The starting design is a 90-residue minibinder that rests mainly through its third and fourth helices on ferrous iron transport protein A from Micrococcaceae. Structures and binding outcomes here are all computed predictions, and none has been measured in an experiment.

Target sequence: MNRALELLSALPLGTRVVVRYRIEGGSTDVLGGLTARDALGVTVATRAGDVVVALADVQLAKPVPPPPPRRSR

Starting design: GDEELRELIRRARRLKRRALREGMSAKAIVDEFRRLLRESKGAREIIEYGFAMLDIIVDMAKPILSPEQAVRMILNGIDDFIDAIEDYIQ

The two are predicted to dock like this:
Amino acid sequence: MNRALELLSALPLGTRVVVRYRIEGGSTDVLGGLTARDALGVTVATRAGDVVVALADVQLAKPVPPPPPRRSR
Amino acid sequence: GDEELRELIRRARRLKRRALREGMSAKAIVDEFRRLLRESKGAREIIEYGFAMLDIIVDMAKPILSPEQAVRMILNGIDDFIDAIEDYIQ
């Protein structure tokens, strides 16, 4: 049952992810860059700021493709 | 060019505002966003990103029982797409 945790531990930092996690009364999702992790949690950098998710609360995770790079012309 | 991408941003923002104003279902929002992408003339890599991101977001949304949570997830995906276009143009 820890495929999401295995994924989050193995992905290179900077990889974009969507993570579903348990909250009071249900669950929610966060989309952003996986910028940090440690034994207790991961940090997902979103447009609205950093979201720290405890590994114990993670229910599902998937990598998402990177957006196209900035055009220079 | 860039004007087609700016028009795409305007259309995506309009869809988001309409979704909130009219209480659109997640399915309706997804259907409209796909139509918007299909009709767009612009950088193919942006359009391909939009379809790819939407497919992942829809797959993640399928098991969600809360209609409100599903809509939030779809709208966050649309916001991400808008940001991607803005970064691409700069």

On the binder's third helix, Met60 packs against the target's strands at Val18, Arg20, Leu60 and Lys62, while Glu45, Ile46, Tyr49, Met53 and Ile56 line the proline-rich tail from Val64 to Pro68. On the fourth helix, Gln69 hydrogen-bonds to the target's Ser27 and Asp29, Asp80 forms a salt bridge with its Arg16, and Asp79 and Asp83 pair with its Arg47. The binder's Asp2 and Tyr88 hold Arg71, farther along the tail. Each variant makes its edits to the binder in the working design, the best so far, and is compared with it.

Asp87Tyr, on the fourth helix, scores above the starting design. The aspartate only grazes the target's Arg70, whereas the tyrosine packs against both Pro69 and Arg70. An aromatic ring offers a broad face to proline and to the long arginine side chain, which probably explains the gain. This variant becomes the working design.

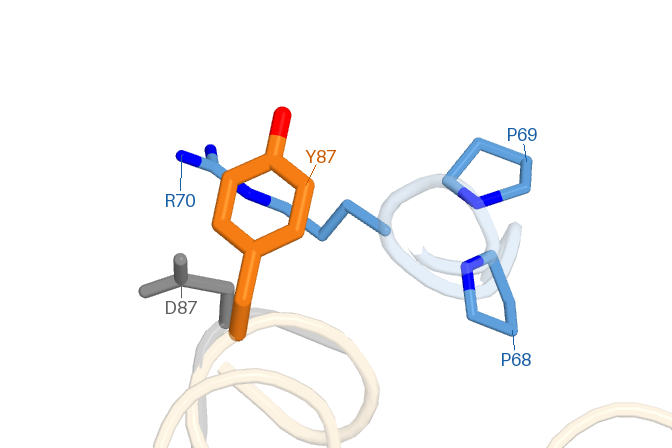
Asp87Tyr beside target Pro68, Pro69 and Arg70, with the old side chain gray, the new one orange and target residues blue. Here and below, any dashes link polar atoms that lie close in one sampled model; the text goes by what most predictions agree on, which may be fewer bonds.

Met60His, on the third helix, scores far below the working design. Histidine still packs on the target's Val18, Leu60 and Lys62, but the backbone hydrogen bond to Arg20 disappears. The binder's Met53 also leaves Val64, and its Gln69 loses the bond to Asp29. A rigid, polar ring seems a poor substitute for flexible methionine on this largely nonpolar patch, so Met60 stays.

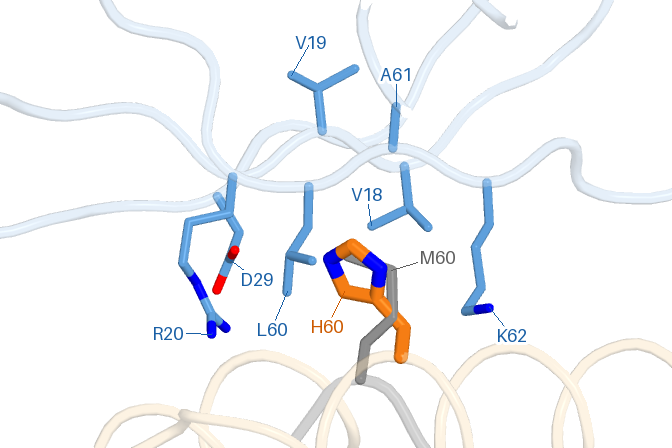
Met60His among target Val18, Arg20, Leu60 and Lys62.

With Glu86Arg, on the fourth helix, the score is essentially unchanged. Neither side chain makes lasting contact with the target, which may be why even a charge reversal matters so little. The edit is not kept.

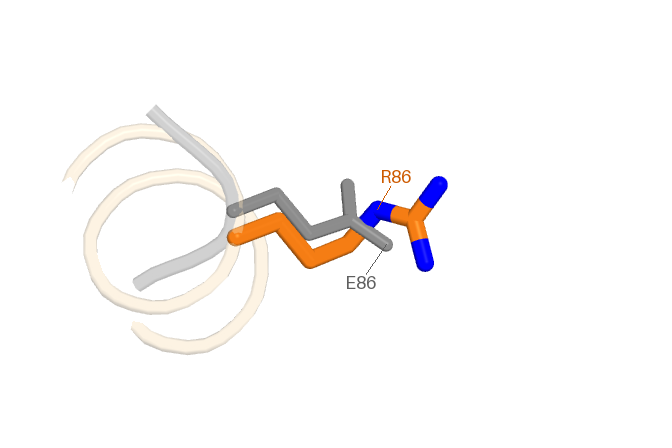
Glu86Arg, with no target residue near enough to draw.

Gln69Glu is inferior by the score and is dropped. Glutamine hydrogen-bonds to the target's Ser27 and Asp29; glutamate bonds to Thr28 instead. The binder's Arg72 gains bonds to Thr28 and the Asp29 backbone, apparently without making up the loss. An amide can donate a hydrogen bond to aspartate, while a carboxylate would be expected to repel it.

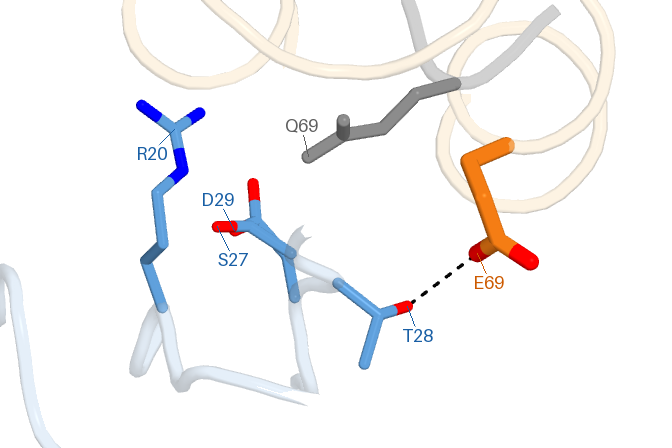
Gln69Glu next to target Ser27, Thr28 and Asp29.

Asp79Glu scores far below the working design. Both acids pack on the target's Arg47 and form a salt bridge with it, so the local contacts do not explain the drop. Elsewhere, the binder's Gln69 loses its bond to Asp29. The extra methylene may shift how the fourth helix sits, and the aspartate is retained.

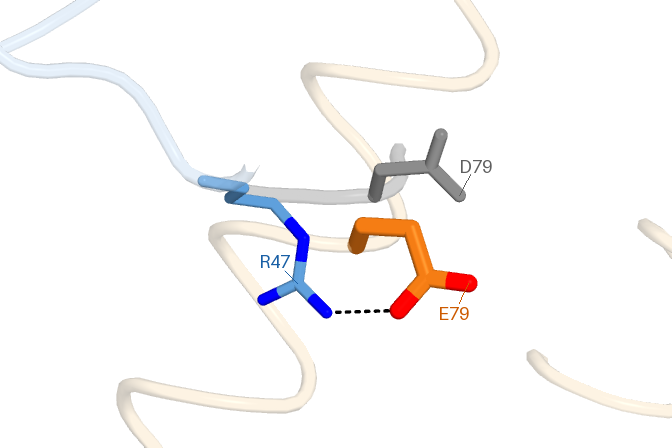
Asp79Glu facing target Arg47.

Gly77Ala is superior by the score and joins the working design. Neither residue has a steady contact with the target, so the interface offers no direct explanation. Alanine favors a helix much more than glycine does, and it may steady the fourth helix while adding very little bulk.

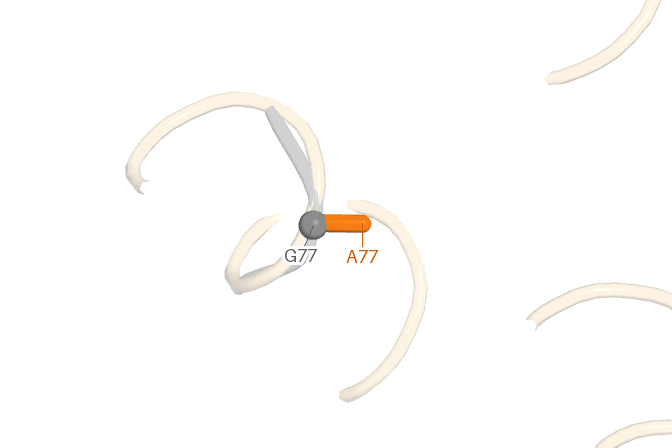
Gly77Ala, with no target residue within drawing range.

Leu5Met, on the first helix, scores below the working design and is discarded. Leucine brushes the target's Arg71, methionine makes no lasting contact, and the distant bond from binder Gln69 to Asp29 is lost again. So slight a local change explains little, though altered packing within the binder could contribute.

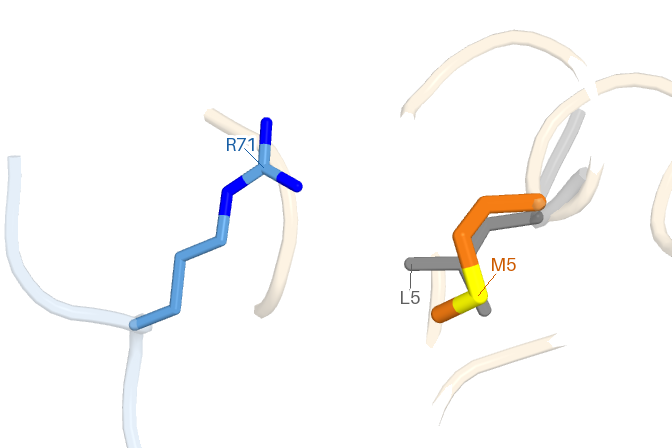
Leu5Met near target Arg71.

Leu65Ile + Met73Leu scores above the working design, and both edits are carried forward. Binder position 65, in the loop between the third and fourth helices, has no steady target contact before or after. Leu73 packs on the target's Asp29 as methionine did, and the binder's Met60 gains contact with Val19. The pair may settle the binder more snugly against the strands, but neither edit can be credited separately.

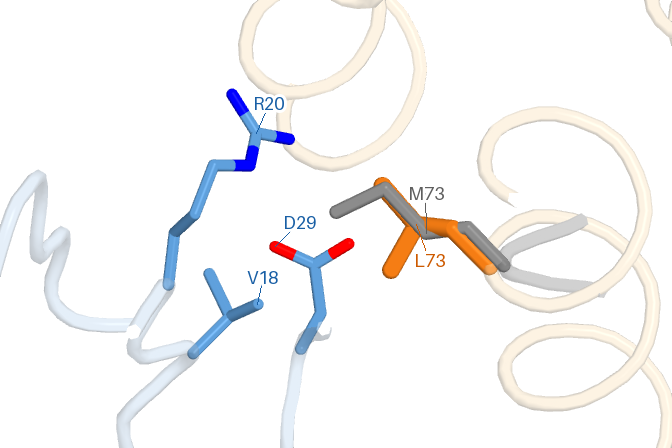
Met73Leu with target Val18, Arg20 and Asp29.

Ala52Arg, on the third helix, scores level with the working design. Arginine packs on the target's Pro65, which alanine only skims. Meanwhile, binder Ile65 replaces Ile64 against Arg20, and Met60 loses Val19. The gains and losses may cancel, and Ala52 remains.

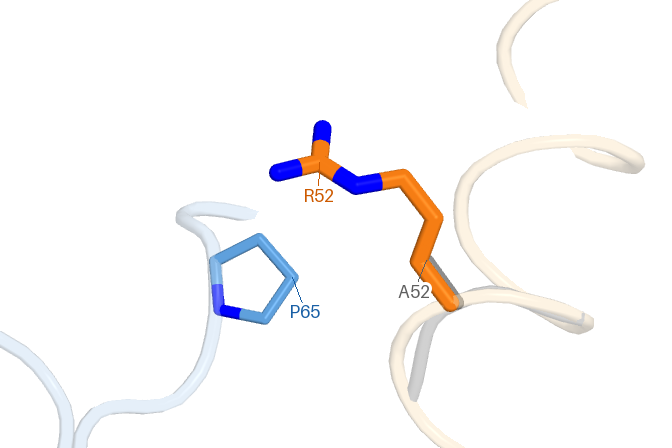
Ala52Arg beside target Pro65.

Met53Leu + Pro63Gln makes no real difference to the score. Leucine barely reaches the target's Val64, on which methionine packed. In the binder's loop, glutamine packs on the target's Leu60, where proline only grazed Leu60 and Arg20. Again Ile65 takes over from Ile64 at Arg20, and Met60 loses Val19. Contacts seem to be traded more than added, and neither edit is adopted.

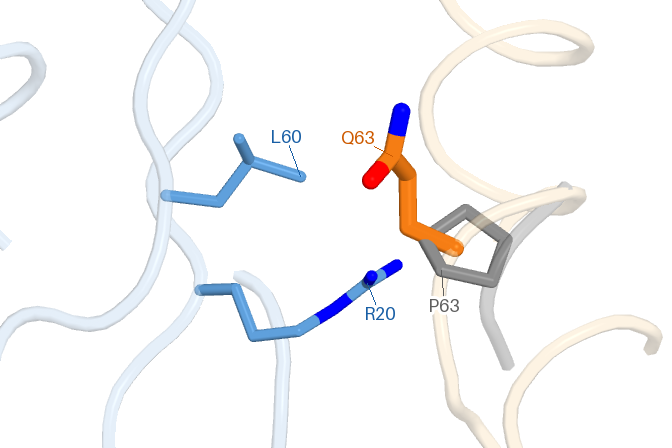
Pro63Gln near target Arg20 and Leu60.

By the score, Ala77Leu is inferior to the working design. Leucine packs on the target's Leu31, which alanine just brushes, and binder Met53, Ile65 and Gln69 gain packing on Pro65, Arg20 and Ser27, respectively. However, the binder's Ile46 loses Pro68, and its Ile56 loses Lys62 and Pro65. Leucine also favors helices, so the likely problem is bulk that displaces the third helix from the tail. Alanine stays.

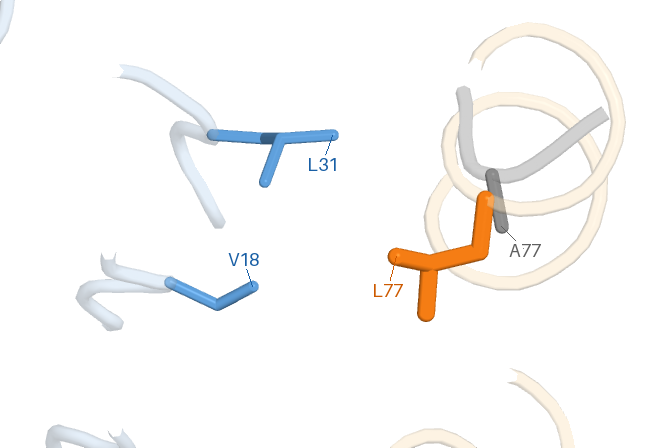
Ala77Leu with target Val18 and Leu31.

Met53Leu alone scores about the same as the working design. Packing on the target's Val64 gives way to light touches on Val64 and Leu31, with the same exchange at Arg20 and loss at Val19 seen in the paired variant. Close packing from position 53 therefore appears dispensable, although nothing is gained and methionine is kept.

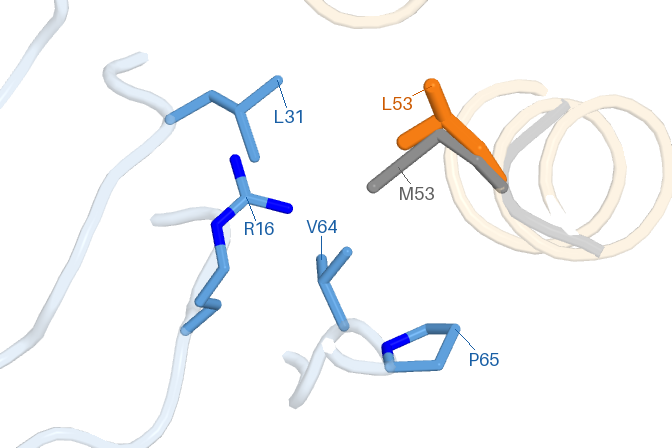
Met53Leu among target Arg16, Leu31, Val64 and Pro65.

Ile56Val leaves the score about where it was. The shorter side chain keeps the target's Lys62 but no longer packs on Val64 or Pro65, and the binder's Tyr49 also loses Pro65. This part of the third helix evidently tolerates some loosening. The working design keeps isoleucine.

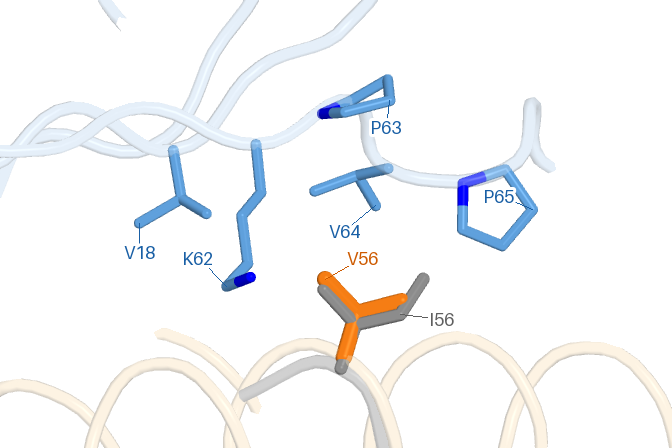
Ile56Val alongside target Lys62, Val64 and Pro65.

Met60Trp + Tyr88Gly is far inferior by the score, and both edits are dropped. Tryptophan preserves methionine's contacts, adds packing on the target's Ala61 and hydrogen-bonds to Asp29. Glycine gives up tyrosine's packing on Pro68 and Arg71 and its backbone bond with Arg71, merely grazing Arg70. The binder's Tyr87 also loses Pro69, though Asp83 and Ala84 gain packing on Arg47 and Pro67. A loosened hold on the tail is a plausible cause, but strain from the bulky tryptophan cannot be ruled out.

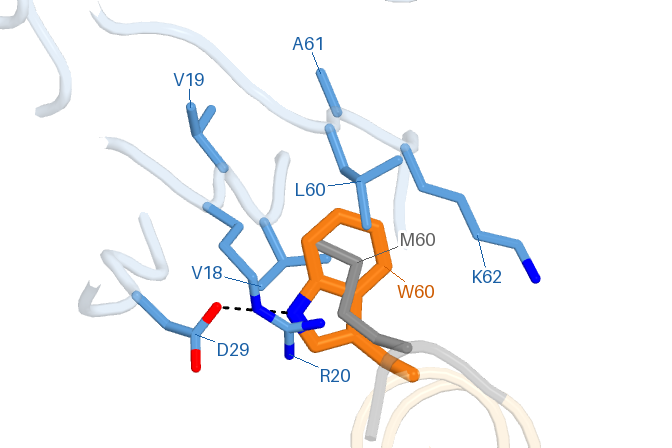
Met60Trp amid target Val18, Arg20, Asp29, Leu60, Ala61 and Lys62.

Asp2Glu, on the first helix, scores on a par with the working design and is not taken up. Glutamate keeps the salt bridge to the target's Arg71 and adds packing there, while binder Gln90 gains a backbone bond to Arg70. Either acid seems to serve, perhaps because the tail can adjust.

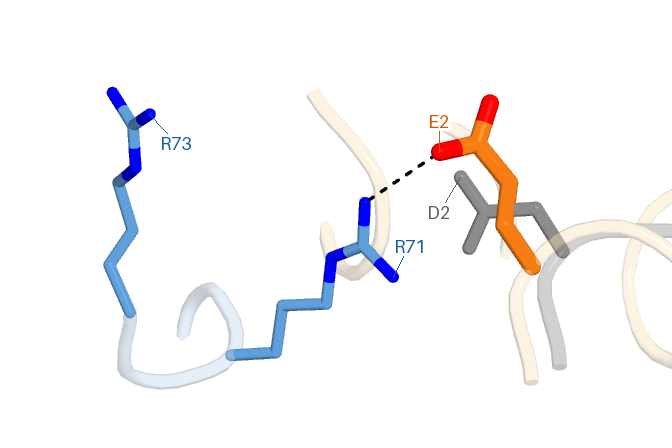
Asp2Glu near target Arg71 and Arg73.

For Arg72His, on the fourth helix, the score hardly moves. Arginine skims the target's Ser27 and Thr28, and histidine skims Thr28 and Asp29. Such marginal contacts probably contribute little, and Arg72 remains.

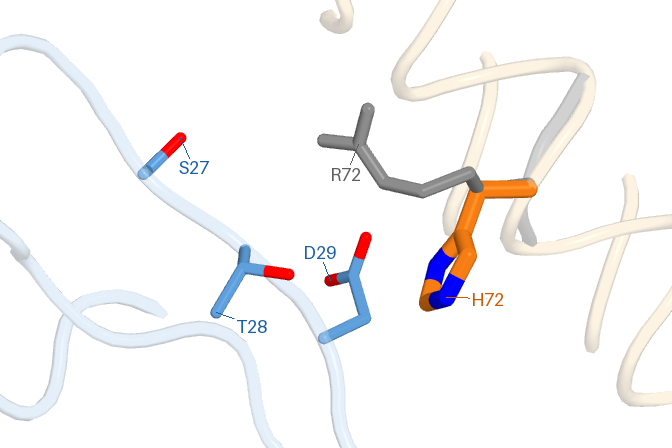
Arg72His by target Ser27, Thr28 and Asp29.

Asp83Glu roughly ties with the working design, which stays as it is. The salt bridge to the target's Arg47 persists, with some added packing. The lengthening that was so costly at binder position 79 is tolerated a helical turn away, even though both positions engage the same arginine.

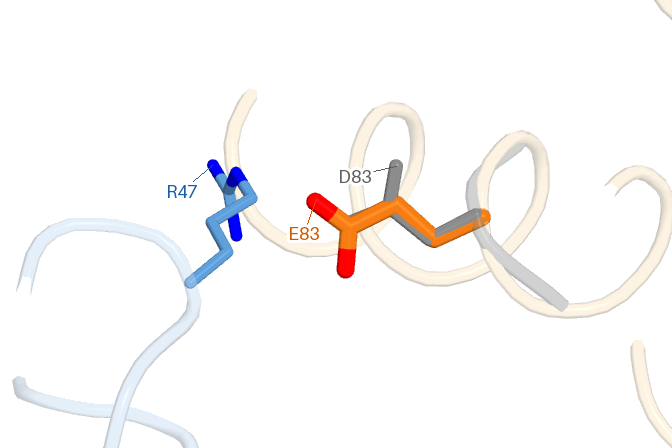
Asp83Glu facing target Arg47.

The best design overall carries Leu65Ile + Met73Leu + Gly77Ala + Asp87Tyr. It scores far above the start, and its interface is predicted with confidence.

Final design: GDEELRELIRRARRLKRRALREGMSAKAIVDEFRRLLRESKGAREIIEYGFAMLDIIVDMAKPIISPEQAVRLILNAIDDFIDAIEYYIQ

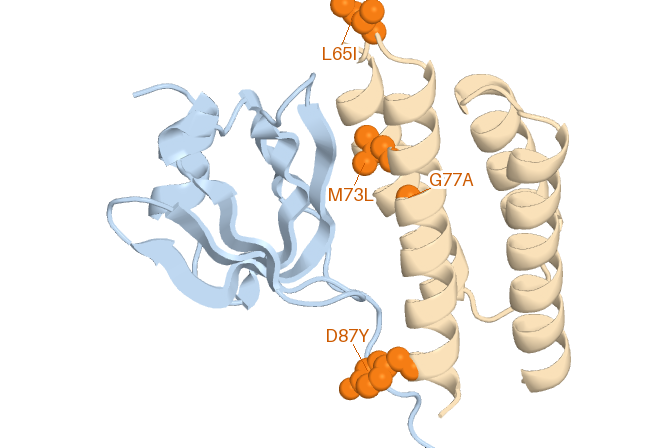
The whole final complex, with the target pale blue, the binder pale orange and side chains that differ from the start as orange spheres.

The predictions favor a binder that grips both the target's strands and its proline-rich tail. On the strands, that means methionine at binder position 60 against Val18, Arg20, Leu60 and Lys62, and a neutral amide at 69 for Ser27 and Asp29. Along the tail, the favored design lays the aromatic rings of Tyr49, Tyr87 and Tyr88 across Pro65 to Arg71, though only Tyr87 was tested as a single edit. Acids meet the target's arginines: aspartate specifically at 79 for Arg47, either acid at 83 for Arg47 and at 2 for Arg71, and the untested Asp80 for Arg16. Small, helix-forming alanine suits position 77, and Ile65 and Leu73 are favored as a pair.

The predictions argue against histidine at 60, glutamate at 69 or 79, leucine at 77, methionine at 5, and Trp60 combined with Gly88. Positions 52, 53, 56, 63, 72 and 86 tolerate the substitutions tried. Added contacts often bring no predicted benefit, so each edit is best judged together with what it disturbs elsewhere on the interface.